# Minibinder variants against a DUF4258 domain-containing protein

The target is a DUF4258 domain-containing protein from Bacillota.

Target sequence: MITIELLRNLYKKDAVFLTQHVIERCKQRGIRPIQIRQAVMNGEIIEDYPEDFPHPSCLVLGFPPPGLPLHTVIGSDGKTAKVITAYYPDSDKWDVDMKKRKEK

Starting binder: MIDLKRFAENARELRALRALYKKVQLYEDAEDDDPQDFRFKVDGKPVRFRVRMAEIFGQPSEAGRRAALERALRAYLRRVRRVLN

The two are predicted to dock like this:
């Protein structure tokens, strides 16, 4: 299970990585890598994906400047982490606090 | 909304389908034509599934997107069954 403390520590060690594909998709969505770091530093894990192979991943919710909610999926083997995706959550799919999925 | 119980014959299959379904919905991108490589542990064994998000979410109608997602779930279920048998 990934903890928010682990992810924050990996950022401090410069051990969190984005692939070129993730960087390009973030650009298209208006998400800068610094916002992902900010979301981890001030945010919380809202879902876990223990079935991910070879290493688990999790969904982080944070509120980087200018304060919009940001979701990011991050996987980790405990020594490094990889950002898998990031997006601004859709109010059609997520409850008002952006932590729980709507049933529809 | 897709009723995953309709596809699964047992709890292990249902858990596997739920894992994919939850992850695919996070990657909604009608224009991402690069293969997304999903890998899961199913009963301790790795199962790999590759799909382009544009093939699902690039469909022009909600009905088309639902049908494409159902086809992906069925394709994944066939791979899960191969591993479980």
């Amino acid at each position: 299970m990934i903890t928010i403390e682990l992810l924050r520590n990996l950022y401090k060690k410069d051990a969190v990585f984005l692939t070129q594909h993730v960087i390009e998709r973030c650009k298209q969505r208006g998400i800068r890598p610094i916002q992902i770091r900010q979301a981890v530093m001030n945010g919380e894990i809202i879902e876990d994906y223990p079935e991910d192979f070879p290493h688990p991943s999790c969904l982080v919710l944070g509120f980087p400047p200018p304060g919009l909610p940001l979701h990011t999926v991050i996987g980790s083997d405990g020594k490094t982490a990889k950002v898998i995706t990031a997006y601004y959550p859709d109010s059609d799919k997520w409850d008002v606090d952006m932590k729980k999925r709507k049933e529809k | 909304m897709i009723d995953l119980k309709r596809f699964a014959e047992n709890a292990r299959e249902l858990r596997a389908l739920r894992a994919l379904y939850k992850k695919v919905q996070l990657y909604e991108d009608a224009e991402d034509d690069d293969p997304q490589d999903f890998r899961f542990k199913v009963d301790g064994k790795p199962v790999r599934f590759r799909v382009r998000m544009a093939e699902i979410f690039g469909q022009p109608s909600e009905a088309g997107r639902r049908a494409a997602l159902e086809r992906a779930l069925r394709a994944y279920l066939r791979r899960v069954r191969r591993v479980l048998n």

All structures and binding effects described here are computed rather than measured.

1. The first variant tries K22→H, and predicted binding drops. In the starting design, K22 on the binder's first helix lies against target Y49 and makes a backbone hydrogen bond with target R101. With histidine, no reliable complex is predicted, perhaps because the shorter side chain lacks lysine's reach. The starting design remains the incumbent.

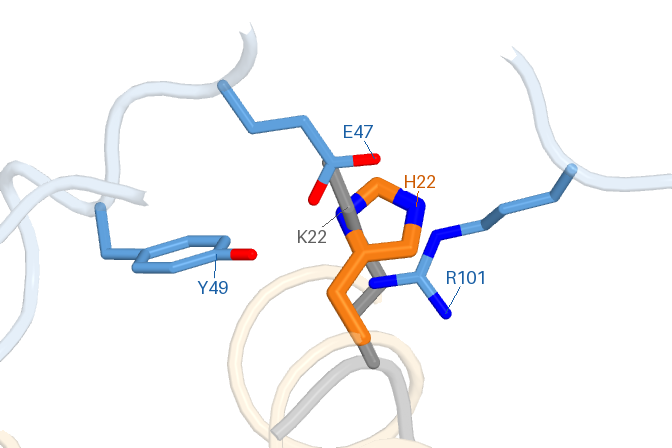
K22→H near target E47, Y49 and R101, with the old side chain in gray, the new one in orange and target residues in blue. Dashes in these pictures mark polar contacts in a single prediction; the text follows the consensus of the predictions, so the two can differ.

2. When R39→A is introduced, modelled binding improves. On the binder's first strand, arginine and alanine both touch target F53 and pair with it backbone to backbone, so the long charged side chain seems unnecessary. The differences lie elsewhere: binder D29 gains contact with target Y87 and W94, and binder A30 with Y87, while binder Y27 and D32 lose their packing against target T85 and R25, respectively. This variant becomes the incumbent.

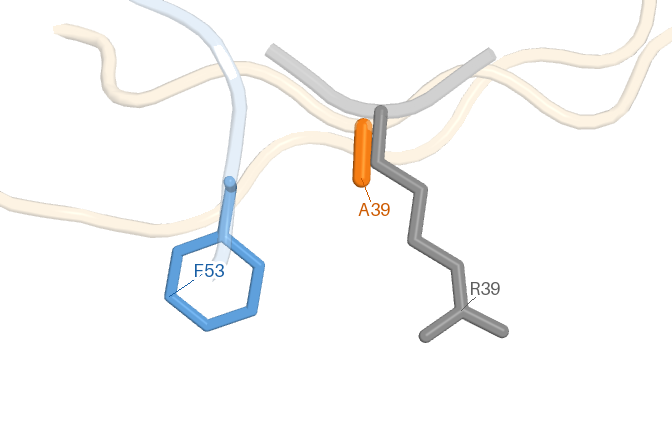
R39→A beside target F53.

3. With D29→M, predicted binding comes out about equal to the incumbent's. D29, on the first helix, rests against target Y87 and W94 and forms a salt bridge with target R101. Methionine lies against target K93, W94 and R101, and binder E31 gains a salt bridge to K93. The new contacts may offset those lost. D29 stays.

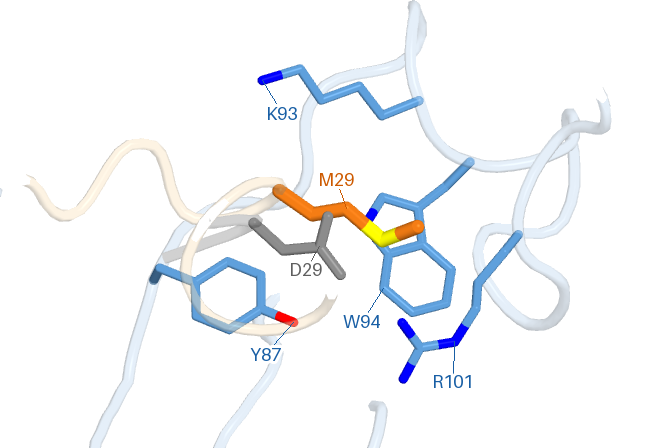
D29→M among target Y87, K93, W94 and R101.

4. The L26→F/A39→T form of the binder is predicted to grip the target far less tightly. In the incumbent, L26 on the first helix meets target V73 and Y87, while A39 pairs with target F53. The variant has no dependable placement on the target. An aromatic ring could crowd the helix contact, or threonine could disturb the strand pairing, but the effects cannot be separated. Neither replacement is kept.

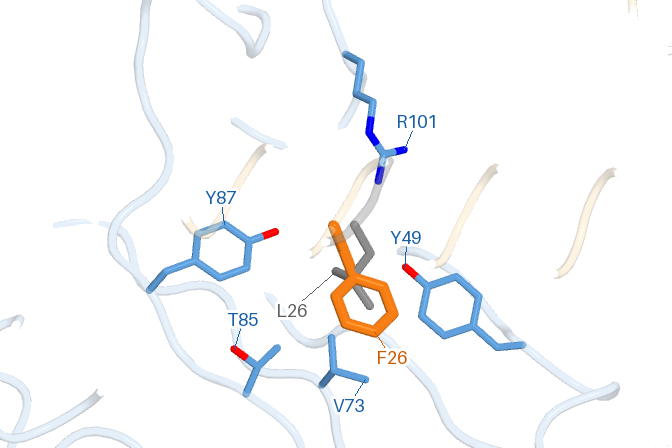
L26→F with target Y49, V73, T85, Y87 and R101.

5. Calculations indicate that L26→K/P46→V strongly disfavors complex formation. Lysine puts a charge where leucine meets the nonpolar surfaces of target V73 and Y87. Valine replaces a proline on the binder's second strand that leans on target F53. The charge is the likelier problem chemically, but this variant isolates neither replacement and gives no trustworthy bound structure. The incumbent stands.

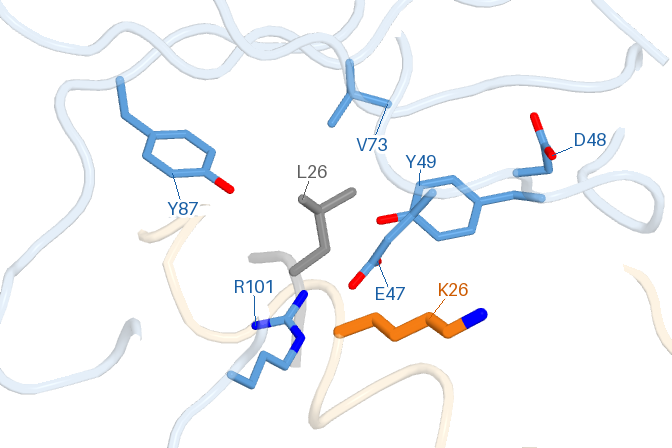
L26→K with target Y49, V73, Y87 and R101.

6. In the prediction, P46→D appears to compromise binding severely. Proline offers a nonpolar surface to the ring of target F53, and with aspartate the binder's position on the target becomes uncertain. A carboxylate is probably a poor partner for that ring, since it would give up water without gaining an opposite charge. P46 is retained.

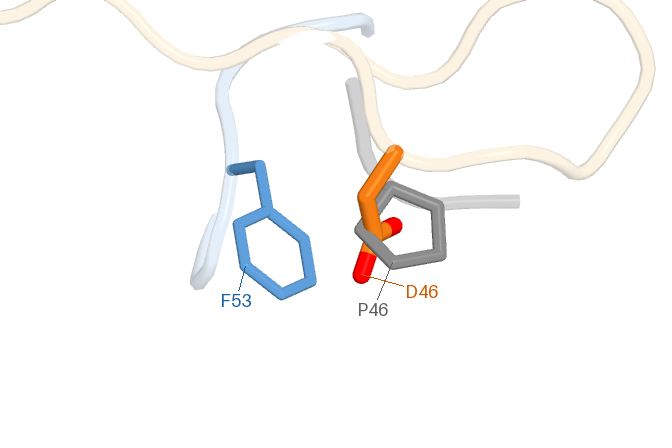
P46→D beside target F53.

7. The next variant tries R48→L, and computed binding holds steady. R48, on the second strand, only grazes target F53, and leucine makes no lasting contact with the target. The position seems too peripheral for either its charge or its hydrophobicity to matter much. The incumbent is unchanged.

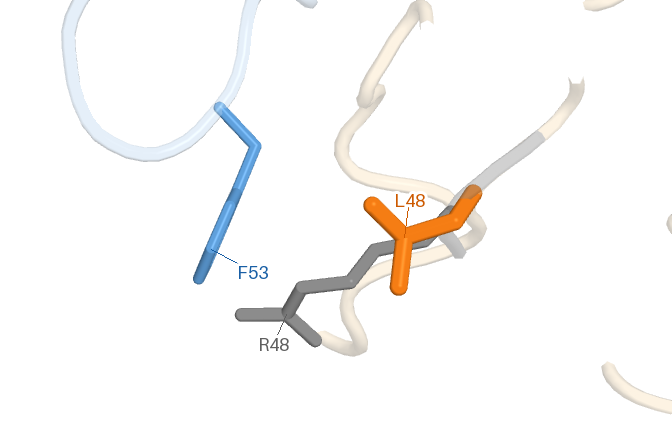
R48→L near target F53.

8. When D29→G is introduced, predicted binding is greatly weakened. Glycine removes the side chain that meets target Y87, W94 and R101, and no clear binding arrangement emerges. Since methionine is tolerated here, the missing charge alone is an unlikely explanation. Lost packing, glycine's tendency to loosen a helix, or both would fit better. D29 stays.

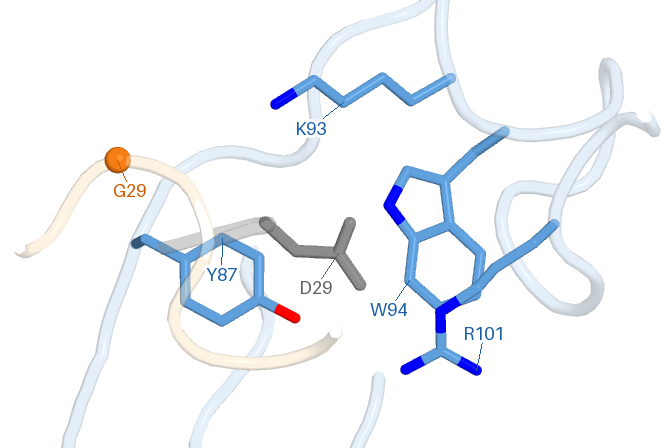
D29→G laid onto the incumbent's pose, with target Y87, K93, W94 and R101.

9. With L26→K alone, modelled binding comes out far weaker than the incumbent's. As in variant 5, the complex cannot be placed reliably, so lysine is enough to cause a large loss without any change at binder position 46. The patch around target V73 and Y87 probably cannot accommodate a buried charge. The replacement is dropped.

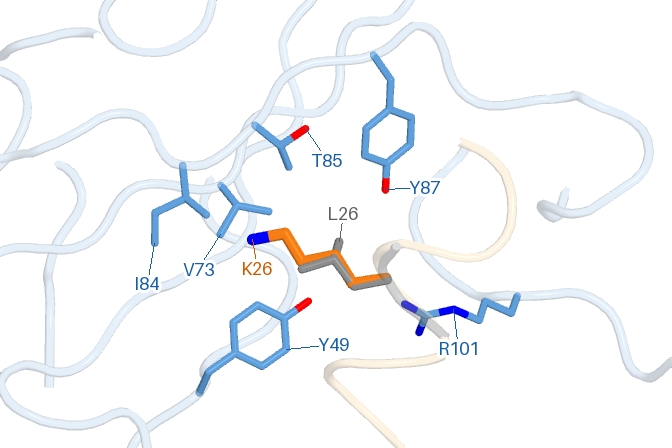
L26→K laid onto the incumbent's pose, with target Y49, V73, I84, T85 and Y87.

10. The L26→I form is predicted to grip the target much more tightly. Leucine contacts target V73 and Y87, whereas isoleucine nestles against target Y49, L59 and V73. Binder R15 also gains a salt bridge with target E51. The two side chains have the same size and are both nonpolar, so shape is the likely cause: branching next to the backbone may seat the helix better on this patch. This variant becomes the incumbent.

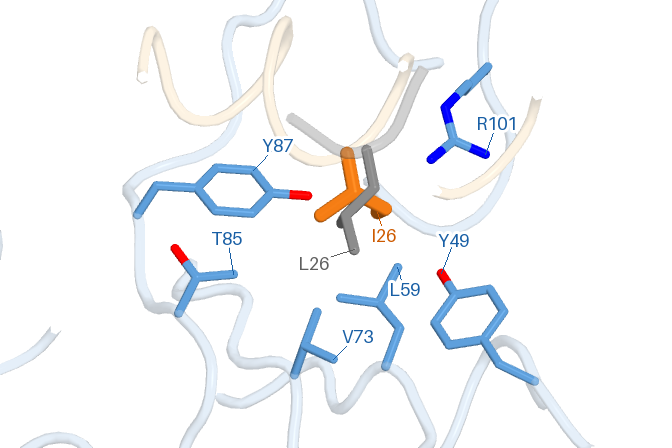
L26→I among target Y49, L59, V73 and Y87.

11. Calculations indicate that K41→M/P46→V favors complex formation. On the first strand, methionine keeps lysine's backbone pairing with target E51 and its contact with target F53. On the second, valine touches F53 as proline does. These unchanged contacts do not explain the gain. A less polar setting for F53 or valine's preference for strands may help, but neither replacement can be credited alone. Both pass into the incumbent.

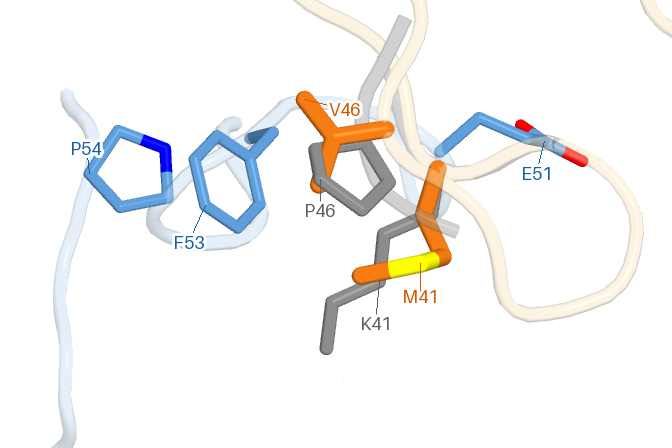
K41→M/P46→V with target E51, F53 and P54.

12. As modelled, D34→S/V46→F appears to compromise binding badly. D34, in the loop after the first helix, touches target H21 and forms a salt bridge with target R25. Serine keeps neither, and binder D33 also loses its bridge to R25. Phenylalanine still meets target F53. New links from binder E28 to target K93 and from binder E31 to R25 apparently do not compensate. Lost charge pairing or added bulk could be responsible, and neither replacement is kept.

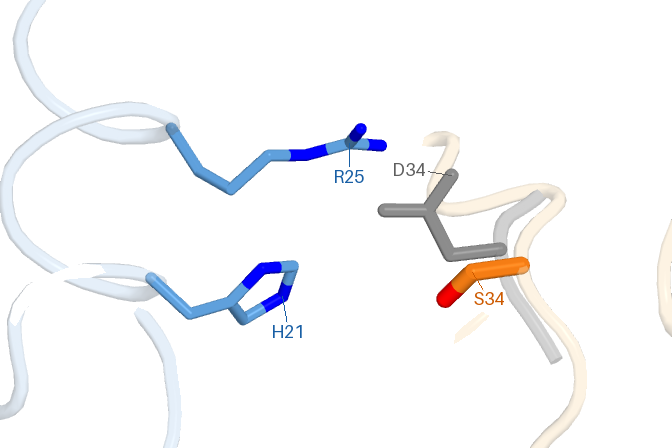
D34→S beside target H21 and R25.

13. This variant tries M1→Y/E31→W, and predicted binding drops sharply. The binder's first residue only brushes target K104 in either form. In the loop, E31 sits near the like charge of target D90, and tryptophan removes that repulsion while making only glancing contact with target D90 and K93. Binder I26 gains contact with target Y87. These changes do not account for so large a loss. The incumbent stands.

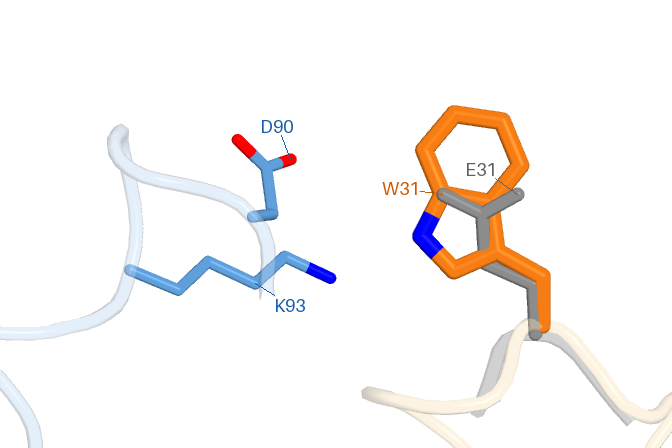
E31→W near target D90 and K93.

14. When I26→V is introduced, computed binding is essentially unchanged. The smaller valine keeps target Y49 but no longer reaches target L59 or V73. Binder K23 gains contact with Y49, and binder D34 loses contact with target H21. Valine shares isoleucine's branching next to the backbone, which suggests that this shape matters more than reaching the whole patch. I26 is retained.

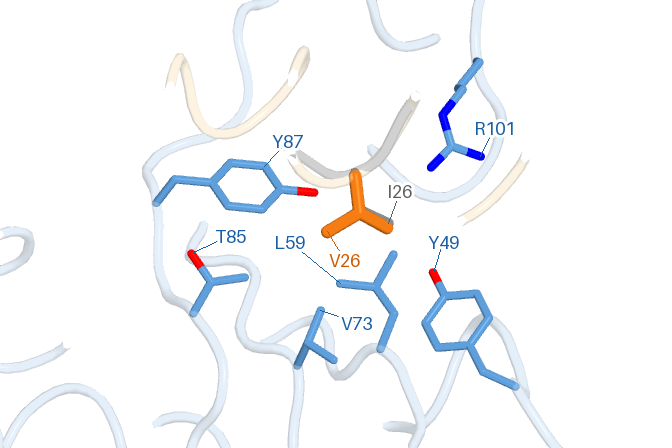
I26→V among target Y49, L59, V73 and Y87.

15. With Y27→F/D34→K, predicted binding comes out weaker than the incumbent's. On the first helix, phenylalanine settles against target I84, which tyrosine only skims, and binder K23 gains contact with target Y49. In the loop, lysine still touches target H21 but loses the salt bridge to target R25. Placing a positive charge near that arginine plausibly outweighs the added packing, though the replacements are not tested separately. Neither is carried forward.

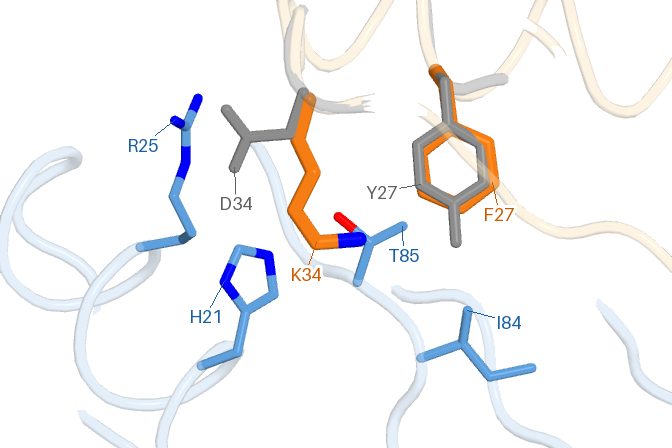
Y27→F/D34→K with target H21, R25, I84 and T85.

16. The A30→Q form is expected to grip the target less tightly. A30, at the end of the first helix, makes a backbone hydrogen bond with target R29 and touches target Y87. Glutamine lies against target R29, T85 and Y87 and hydrogen bonds to R29 and T85. However, binder D32 loses its hydrogen bond to target H21, D33 its salt bridge to target R25, and D34 its contact with H21. The larger side chain may displace this loop. A30 stays.

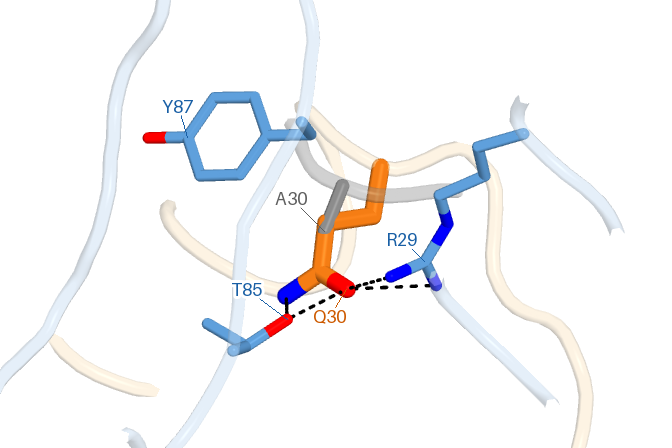
A30→Q with target R29, T85 and Y87.

The best design overall is variant 11, which carries L26→I/R39→A/K41→M/P46→V. It is predicted to bind far better than the starting design, and its interface is modelled with confidence.

Final binder: MIDLKRFAENARELRALRALYKKVQIYEDAEDDDPQDFAFMVDGKVVRFRVRMAEIFGQPSEAGRRAALERALRAYLRRVRRVLN

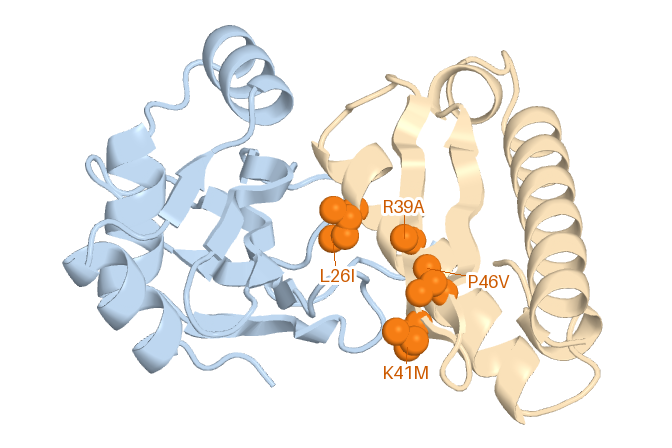
The final complex, with the target in pale blue, the binder in pale orange and the side chains that differ from the start as orange spheres.

Against this target, the predictions favor a binder that engages through its first helix, the following loop and its strands. On the helix, position 26 does best with a nonpolar side chain branched next to the backbone, isoleucine or valine, facing the patch around target Y49. Position 29 appears to need a side chain that reaches target W94 and R101, and either aspartate or methionine serves. Lysine is preferred to histidine at 22, and alanine to glutamine at 30. In the loop, aspartates at 32 to 34 complement target H21 and R25, although D34 is replaced only alongside other changes. On the strands, positions 39 and 41 pair through their backbones with target F53 and E51, and the favored combination around F53 is nonpolar: A39, M41 and V46.

The predictions argue most clearly against lysine at binder position 26, glycine at 29 and aspartate at 46. Aromatic residues at 26 or 46 are also suspect, on the weaker evidence of paired replacements, as is any added contact that comes at the expense of the acidic loop.